The target was a PadR family transcriptional regulator from Microbacteriaceae: MDYDLVMKSDSSSSDWSRAAMLLLLLHHLSRAPNHGYGLMDLLRAQGFDVKGATVYPQLSKLQGEGLIRSEWHAPESGPARKVMTITPAGEARLSELLQHWASFQDRLDAALGRNITEGEAR

The starting binder was a nanobody, numbered here sequentially along its chain: QVQLVESGGGLVQAGGSLRLSCAVSGRDFNIIEMGWFRQAPGKEREFVATINVIGGFKLYADSVKGRFTISRDTAKNMVFLQMNSLKIEDTALYYCAVMPLEDDDDDDGDYLQLYWGQGTQVTVSS

Backbone model:
Amino acid sequence: MDYDLVMKSDSSSSDWSRAAMLLLLLHHLSRAPNHGYGLMDLLRAQGFDVKGATVYPQLSKLQGEGLIRSEWHAPESGPARKVMTITPAGEARLSELLQHWASFQDRLDAALGRNITEGEAR
Amino acid sequence: QVQLVESGGGLVQAGGSLRLSCAVSGRDFNIIEMGWFRQAPGKEREFVATINVIGGFKLYADSVKGRFTISRDTAKNMVFLQMNSLKIEDTALYYCAVMPLEDDDDDDGDYLQLYWGQGTQVTVSS
């Protein structure tokens, strides 16, 4: 049960982006290490309305839970950046979240009278 | 604007200890991470330790792990570095650093930069 999603219920598309934030962050980090700006750029390019004030607390939570690890890169020139990498625990959590999402999607479609079959749009 | 004042540096024998302090003032920024970097003469500035303000998670460079401890005092807006078992190679200018969240209402999002203090010298002698 996703209590936070229910408590923040608002019909705007930005509410859906926030509800999916942990899934999206772990997904992108599973494909390649990245820093916070890079993650926000990826999410915005995919049409998700995200801000640093929302993203960075979630990244801190993932780091504190051991789902990602971080390494500071301080080059001779240019800004220092914190590069984040998904951990094995983070990969497991991503897999679990994807399974829960699929199950939720199935339950929602059933409740709405929309059964998904091969070849039907998702 | 953010102001950073380091203190606690000095001369110490190898195997000794020092405690660095950094006072952070000018709190118009929402700081999300605080920490320490260092630079020895002729070398690039390198990461030492950071502490995440939100969750308190600590990150250390491999070269100092187990010897250095970062901590903070939220009430006084200070960050500390306890340095034990000091080695000659720890000799460097130690910088306090903070990472404010500068993406308040701006969509740019590319403002996660570290602000630096002036540094405090740590010299470890044999």

The site spanned a helical face of the target, including G52, A53, Y56, P57 and S60, and strands bearing S70, W72 and K82. The nanobody's CDR loops met the helical face, while its E33, F37, F47, T50, M99 and L114 surrounded target W72. All structures and mutational effects were computed, and none was measured experimentally. Each variant was made from, and compared with, the best binder so far, termed the parent.

## Variant 1

Binder T50 in CDR2, which lay against target W72 and hydrogen-bonded to it, was mutated from T to I. The variant scored below the parent and yielded no reliable pose. Isoleucine is larger and lacks the hydroxyl, so crowding or loss of the bond may have been responsible.

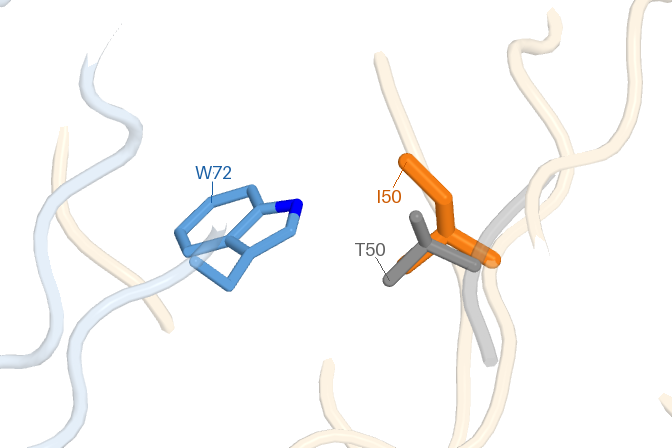
T to I at position 50 beside target W72, with the old side chain gray, the new one orange and the target blue. Dashes in these pictures mark polar contacts in a single prediction; the text counts only contacts that most of the models share.

## Variant 2

The mutation M to V at position 34 altered a CDR1 residue with no stable target contact. It was predicted to be tolerated, but offered no gain and was not kept. Valine likewise stayed out of the interface.

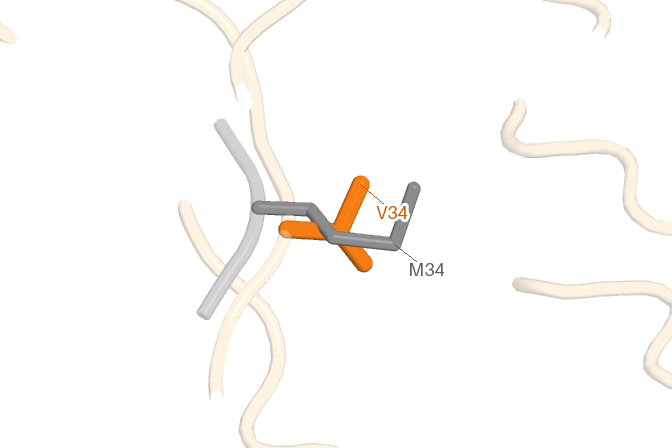
M to V at position 34, with no target residue near enough to draw.

## Variant 3

In CDR3, D to N at position 103 accompanied D to S at position 110. D103 had no persistent partner, and D110 only grazed target Y37. The variant scored level with the parent, which was retained. Neither new residue engaged the target, and binder E33 lost its contact with target W72. Both charges appeared dispensable.

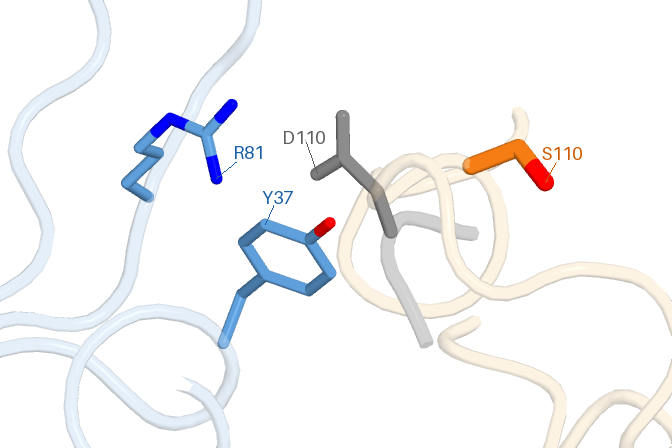
D to S at position 110, with target Y37 and R81.

## Variant 4

D to W at position 103, outside the interface, was paired with L to Y at position 114, where leucine rested on target W72 and A80. The modelled interaction became much weaker, and the binder could not be placed confidently. Either bulky ring might have interfered.

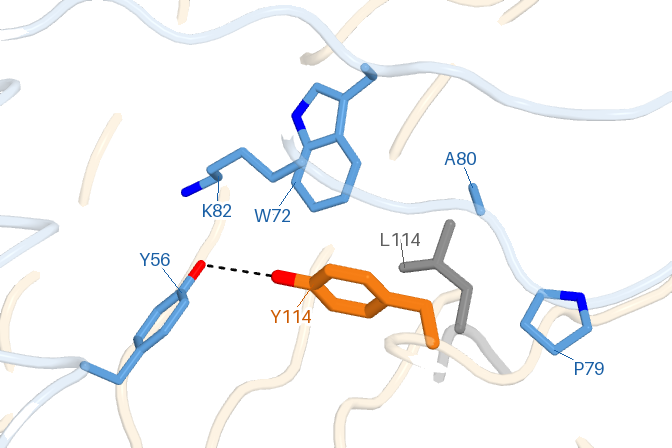
L to Y at position 114, with target Y56, W72, P79, A80 and K82.

## Variant 5

This variant combined E to Q at position 33 with D to W at position 110. E33 contacted target W72 and formed a salt bridge with target K82, whereas D110 brushed target Y37. The pair was predicted to be severely damaging. No dependable pose emerged, and both the neutralized bridge and the added bulk were plausible causes.

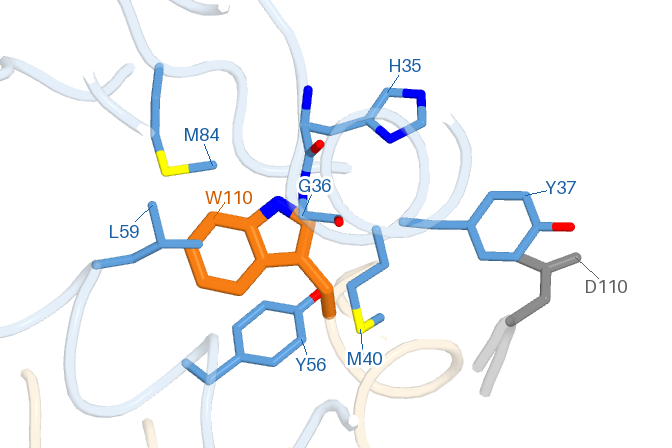
D to W at position 110, laid onto the parent's pose near target H35, Y37, M40 and Y56.

## Variant 6

L to Y at position 114 was next made alone, replacing the leucine against target W72 and A80. It scored below the parent, with an uncertain pose. Tyrosine probably fitted this space poorly, and the larger loss in variant 4 suggested that W103 had added a penalty there.

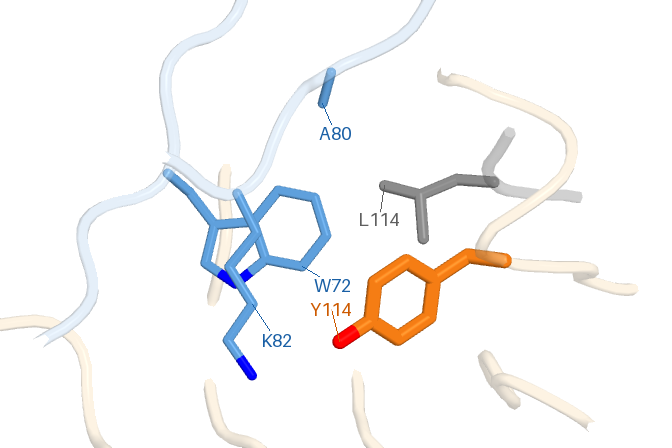
L to Y at position 114, with target W72, A80 and K82.

## Variant 7

E to F at position 33 replaced the partner of target W72 and K82, while L to V at position 101 shortened a side chain touching target G52 and A53. The variant scored far below the parent and had no well-defined pose. Phenylalanine cannot form a salt bridge and valine has less reach, so either could have contributed.

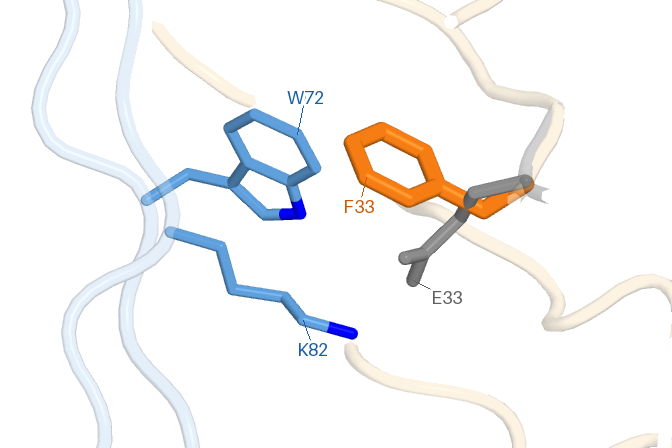
E to F at position 33, laid onto the parent's pose beside target W72 and K82.

## Variant 8

L to I at position 101 was combined with G to I at position 109. The leucine lay on target G52 and A53, and the glycine skimmed target Y37. The modelled interaction was essentially unchanged, so the parent stood. I101 retained only G52, I109 found no stable partner, and binder E33 lost its packing against target K82. An isomer of leucine apparently served adequately.

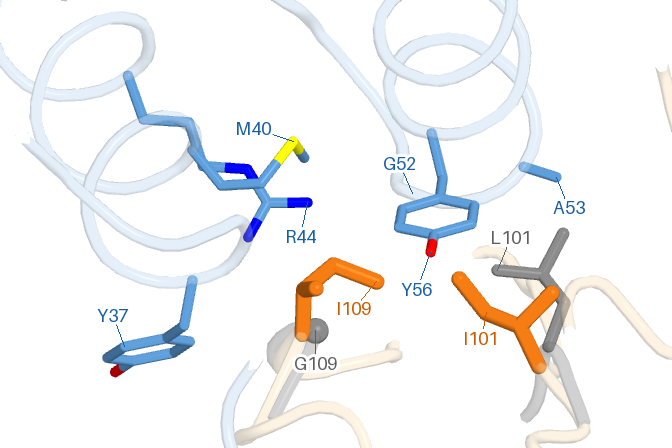
L to I at position 101 and G to I at position 109, with target Y37, G52, A53 and Y56.

## Variant 9

G to N at position 109, in marginal contact with target Y37, came with L to F at position 114, against target W72 and A80. Together they were predicted to be damaging and left the pose unresolved. The resemblance to variant 6 suggested that aromatic rings suited position 114 poorly, although N109 may have contributed.

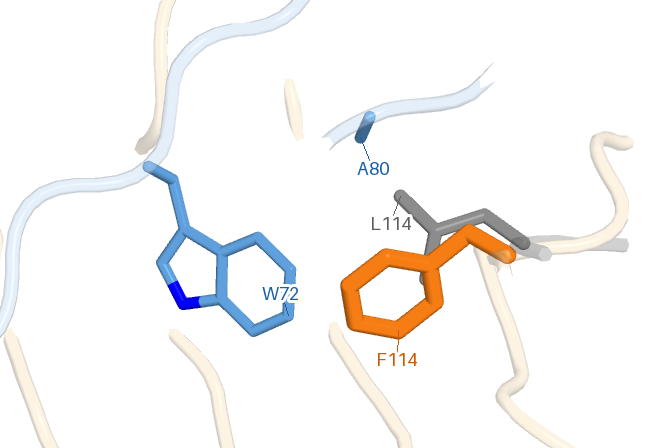
L to F at position 114, with target W72 and A80.

## Variant 10

The mutations were I to L at position 32, which touched target Y56, and Y to E at position 111, which had no consistent contact. This variant scored above the parent and replaced it. L32 stayed on Y56, while E111 lay against target Y37 and R81, forming a salt bridge with the arginine. Binder L101 exchanged target G52 for P57, and binder E33 lost contact with target W72. The new charge pair was the likeliest explanation, but neither mutation was tested alone.

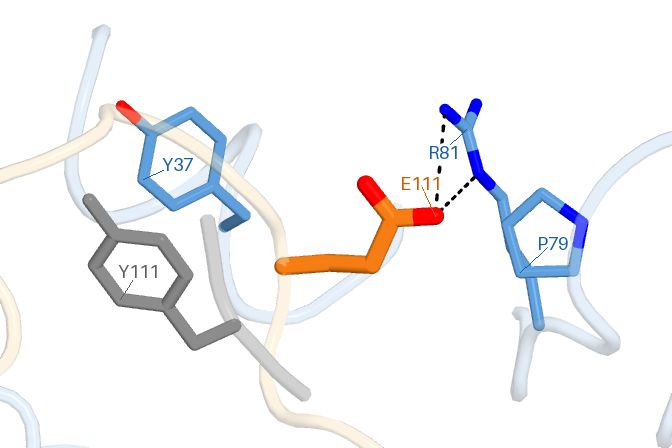
Y to E at position 111, with target Y37, P79 and R81.

## Variant 11

N to D at position 52 changed a CDR2 residue hydrogen-bonded to target S60. The modelled interaction grew stronger, and D52 was carried forward with L32 and E111. Aspartate kept the bond, and S60 also gained packing from binder I54 and a backbone hydrogen bond from binder G55. Binder E33 regained target W72, while binder F57 and L101 left target G64 and P57, respectively. The similarly sized carboxylate may have seated CDR2 better on the helix.

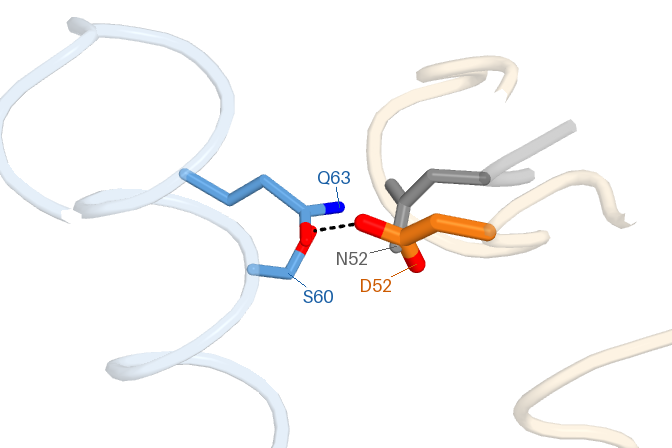
N to D at position 52, with target S60 and Q63.

## Variant 12

L to K at position 32 and L to M at position 101 replaced leucines lying, respectively, on target Y56 and on target G52 and A53. The result scored well below the parent, without a credible pose. Burying a charge or introducing more flexible side chains might have disrupted this nonpolar patch.

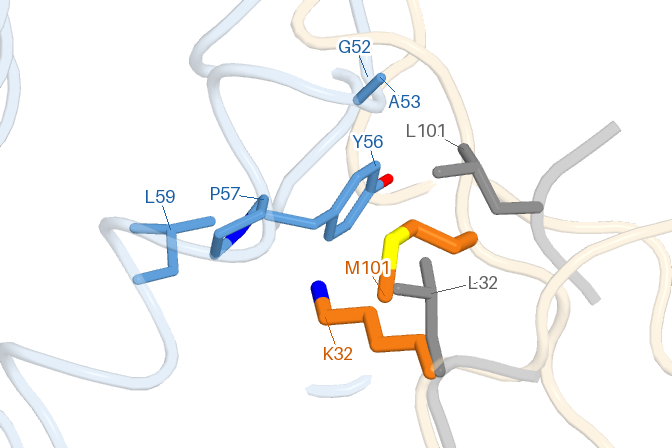
L to K at position 32 and L to M at position 101, laid onto the parent's pose near target G52, A53 and Y56.

## Variant 13

E to W at position 33, the partner of target W72 and K82, was joined by I to W at position 54, which rested on target P57 and S60. The modelled interaction weakened sharply, and no convincing pose remained. Crowding by the indoles and loss of the salt bridge were both possible reasons.

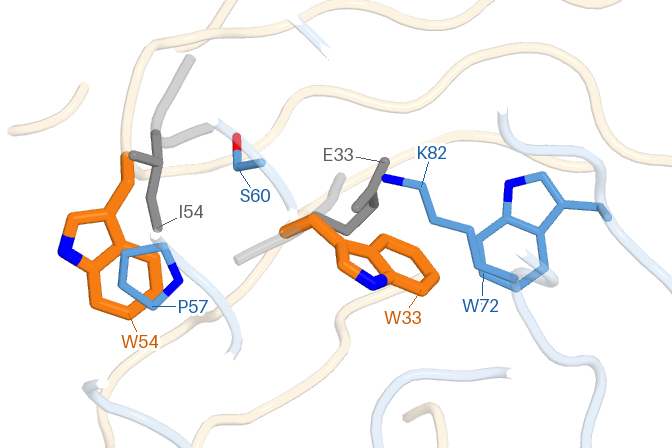
E to W at position 33 and I to W at position 54, with target P57, S60, W72 and K82.

## Variant 14

E to K at position 33 reversed the charge facing target K82, and L to W at position 59 enlarged the residue on target S70. The combination was predicted to be highly damaging and gave no trustworthy placement. Repulsion between the lysines was plausible, though inseparable from any effect of W59.

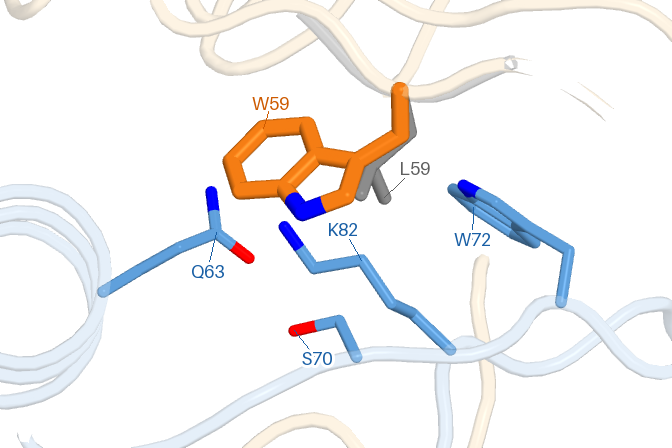
L to W at position 59, laid onto the parent's pose near target Q63, S70, W72 and K82.

## Variant 15

I to L at position 54 accompanied F to Y at position 57. In the parent, I54 touched target P57 and S60, and F57 touched target Q63. The pair was predicted to be tolerated, without benefit, and was not adopted. Both replacements kept those contacts, consistent with their conservative chemistry.

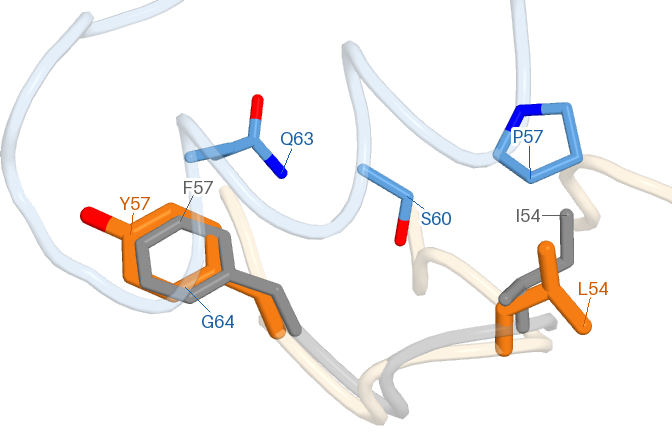
I to L at position 54 and F to Y at position 57, with target P57, S60, Q63 and G64.

## Variant 16

E to V at position 33, beside target W72 and K82, was paired with G to V at position 109, whose backbone now hydrogen-bonded to target Y37. The variant scored far below the parent. V33 only grazed W72, and V109 only grazed Y37. Binder D52 took up the salt bridge with K82, while binder I54 and G55 lost target S60. The substitute bridge apparently could not offset these losses.

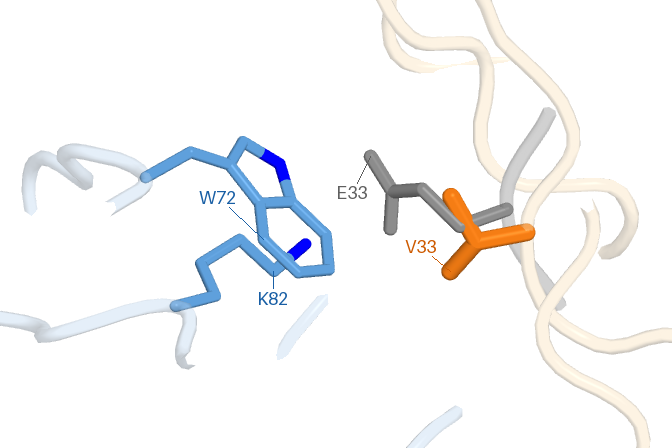
E to V at position 33, with target W72 and K82.

## Variant 17

E to Q at position 33 again altered the partner of target W72 and K82, this time with D to G at position 105, which lacked a regular contact. The modelled interaction was greatly weakened. Q33 scarcely reached either partner, and G105 brushed target K51. Hydrogen bonds from binder T50 to target W72 and binder G55 to target S60 disappeared, although the binder's I54 backbone gained one to S60. Since glutamine resembles glutamate in shape, the missing charge was a likely cause, but G105 could not be excluded.

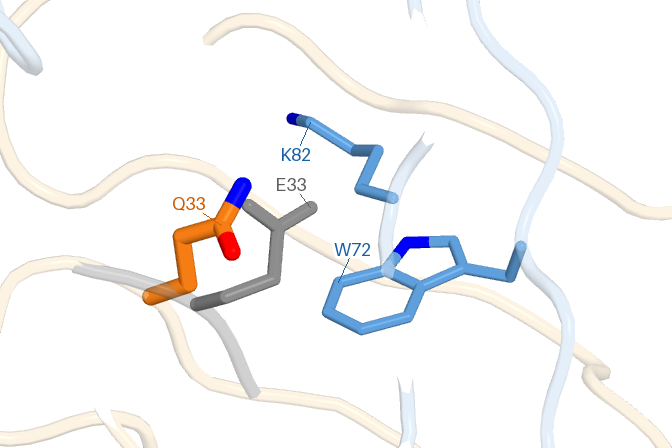
E to Q at position 33, with target W72 and K82.

## Variant 18

F to T at position 57 and M to E at position 99 replaced residues contacting target Q63 and W72, respectively. The pair was predicted to be advantageous and was kept. T57 remained against Q63, which gained a hydrogen bond from binder D52, whereas E99 made only slight contact with W72. Binder L101 replaced binder L112 on target Y56. The smaller threonine may have let D52 approach Q63, but the mutations were not separated, and the contacts revealed no benefit from E99.

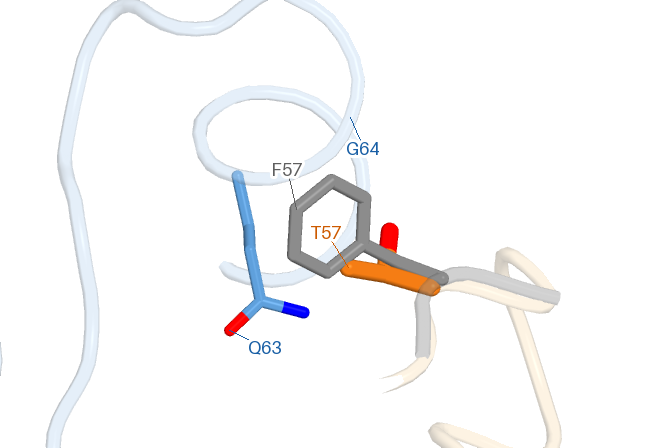
F to T at position 57, with target Q63 and G64.

## The resulting design

The best design, variant 18, carried L32, D52, T57, E99 and E111. It scored far above the starting nanobody, and its interface was predicted with moderate confidence.

Its sequence was: QVQLVESGGGLVQAGGSLRLSCAVSGRDFNILEMGWFRQAPGKEREFVATIDVIGGTKLYADSVKGRFTISRDTAKNMVFLQMNSLKIEDTALYYCAVEPLEDDDDDDGDELQLYWGQGTQVTVSS

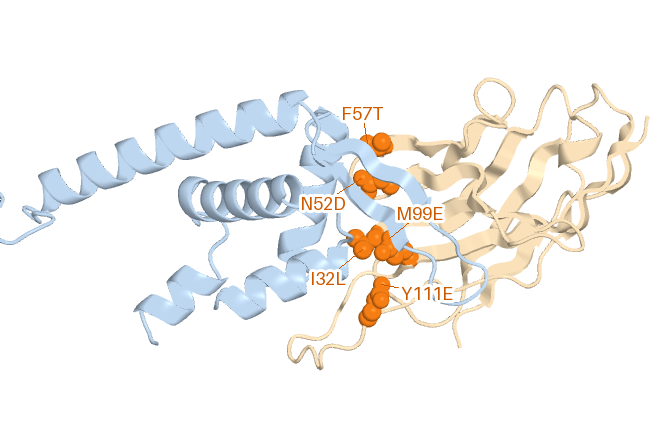
The final complex, with the target pale blue, the binder pale orange and side chains differing from the start as orange spheres.

The predictions favored acidic binder residues opposite the target's basic strand residues: E33 at K82 and E111 at R81. Every variant lacking E33 scored far lower, although each carried a second mutation. Around target W72, they favored the small, hydrogen-bonding T50 and aliphatic L114, alongside the binder's untested F37 and F47. On the helical face, the preferred binder offered D52 to target S60 and Q63, a compact T57 beside it, and branched aliphatic side chains at positions 32, 54 and 101. The changes to avoid were loss of the acid at position 33, isoleucine at 50, aromatic rings at 114, and lysine at 32 combined with methionine at 101.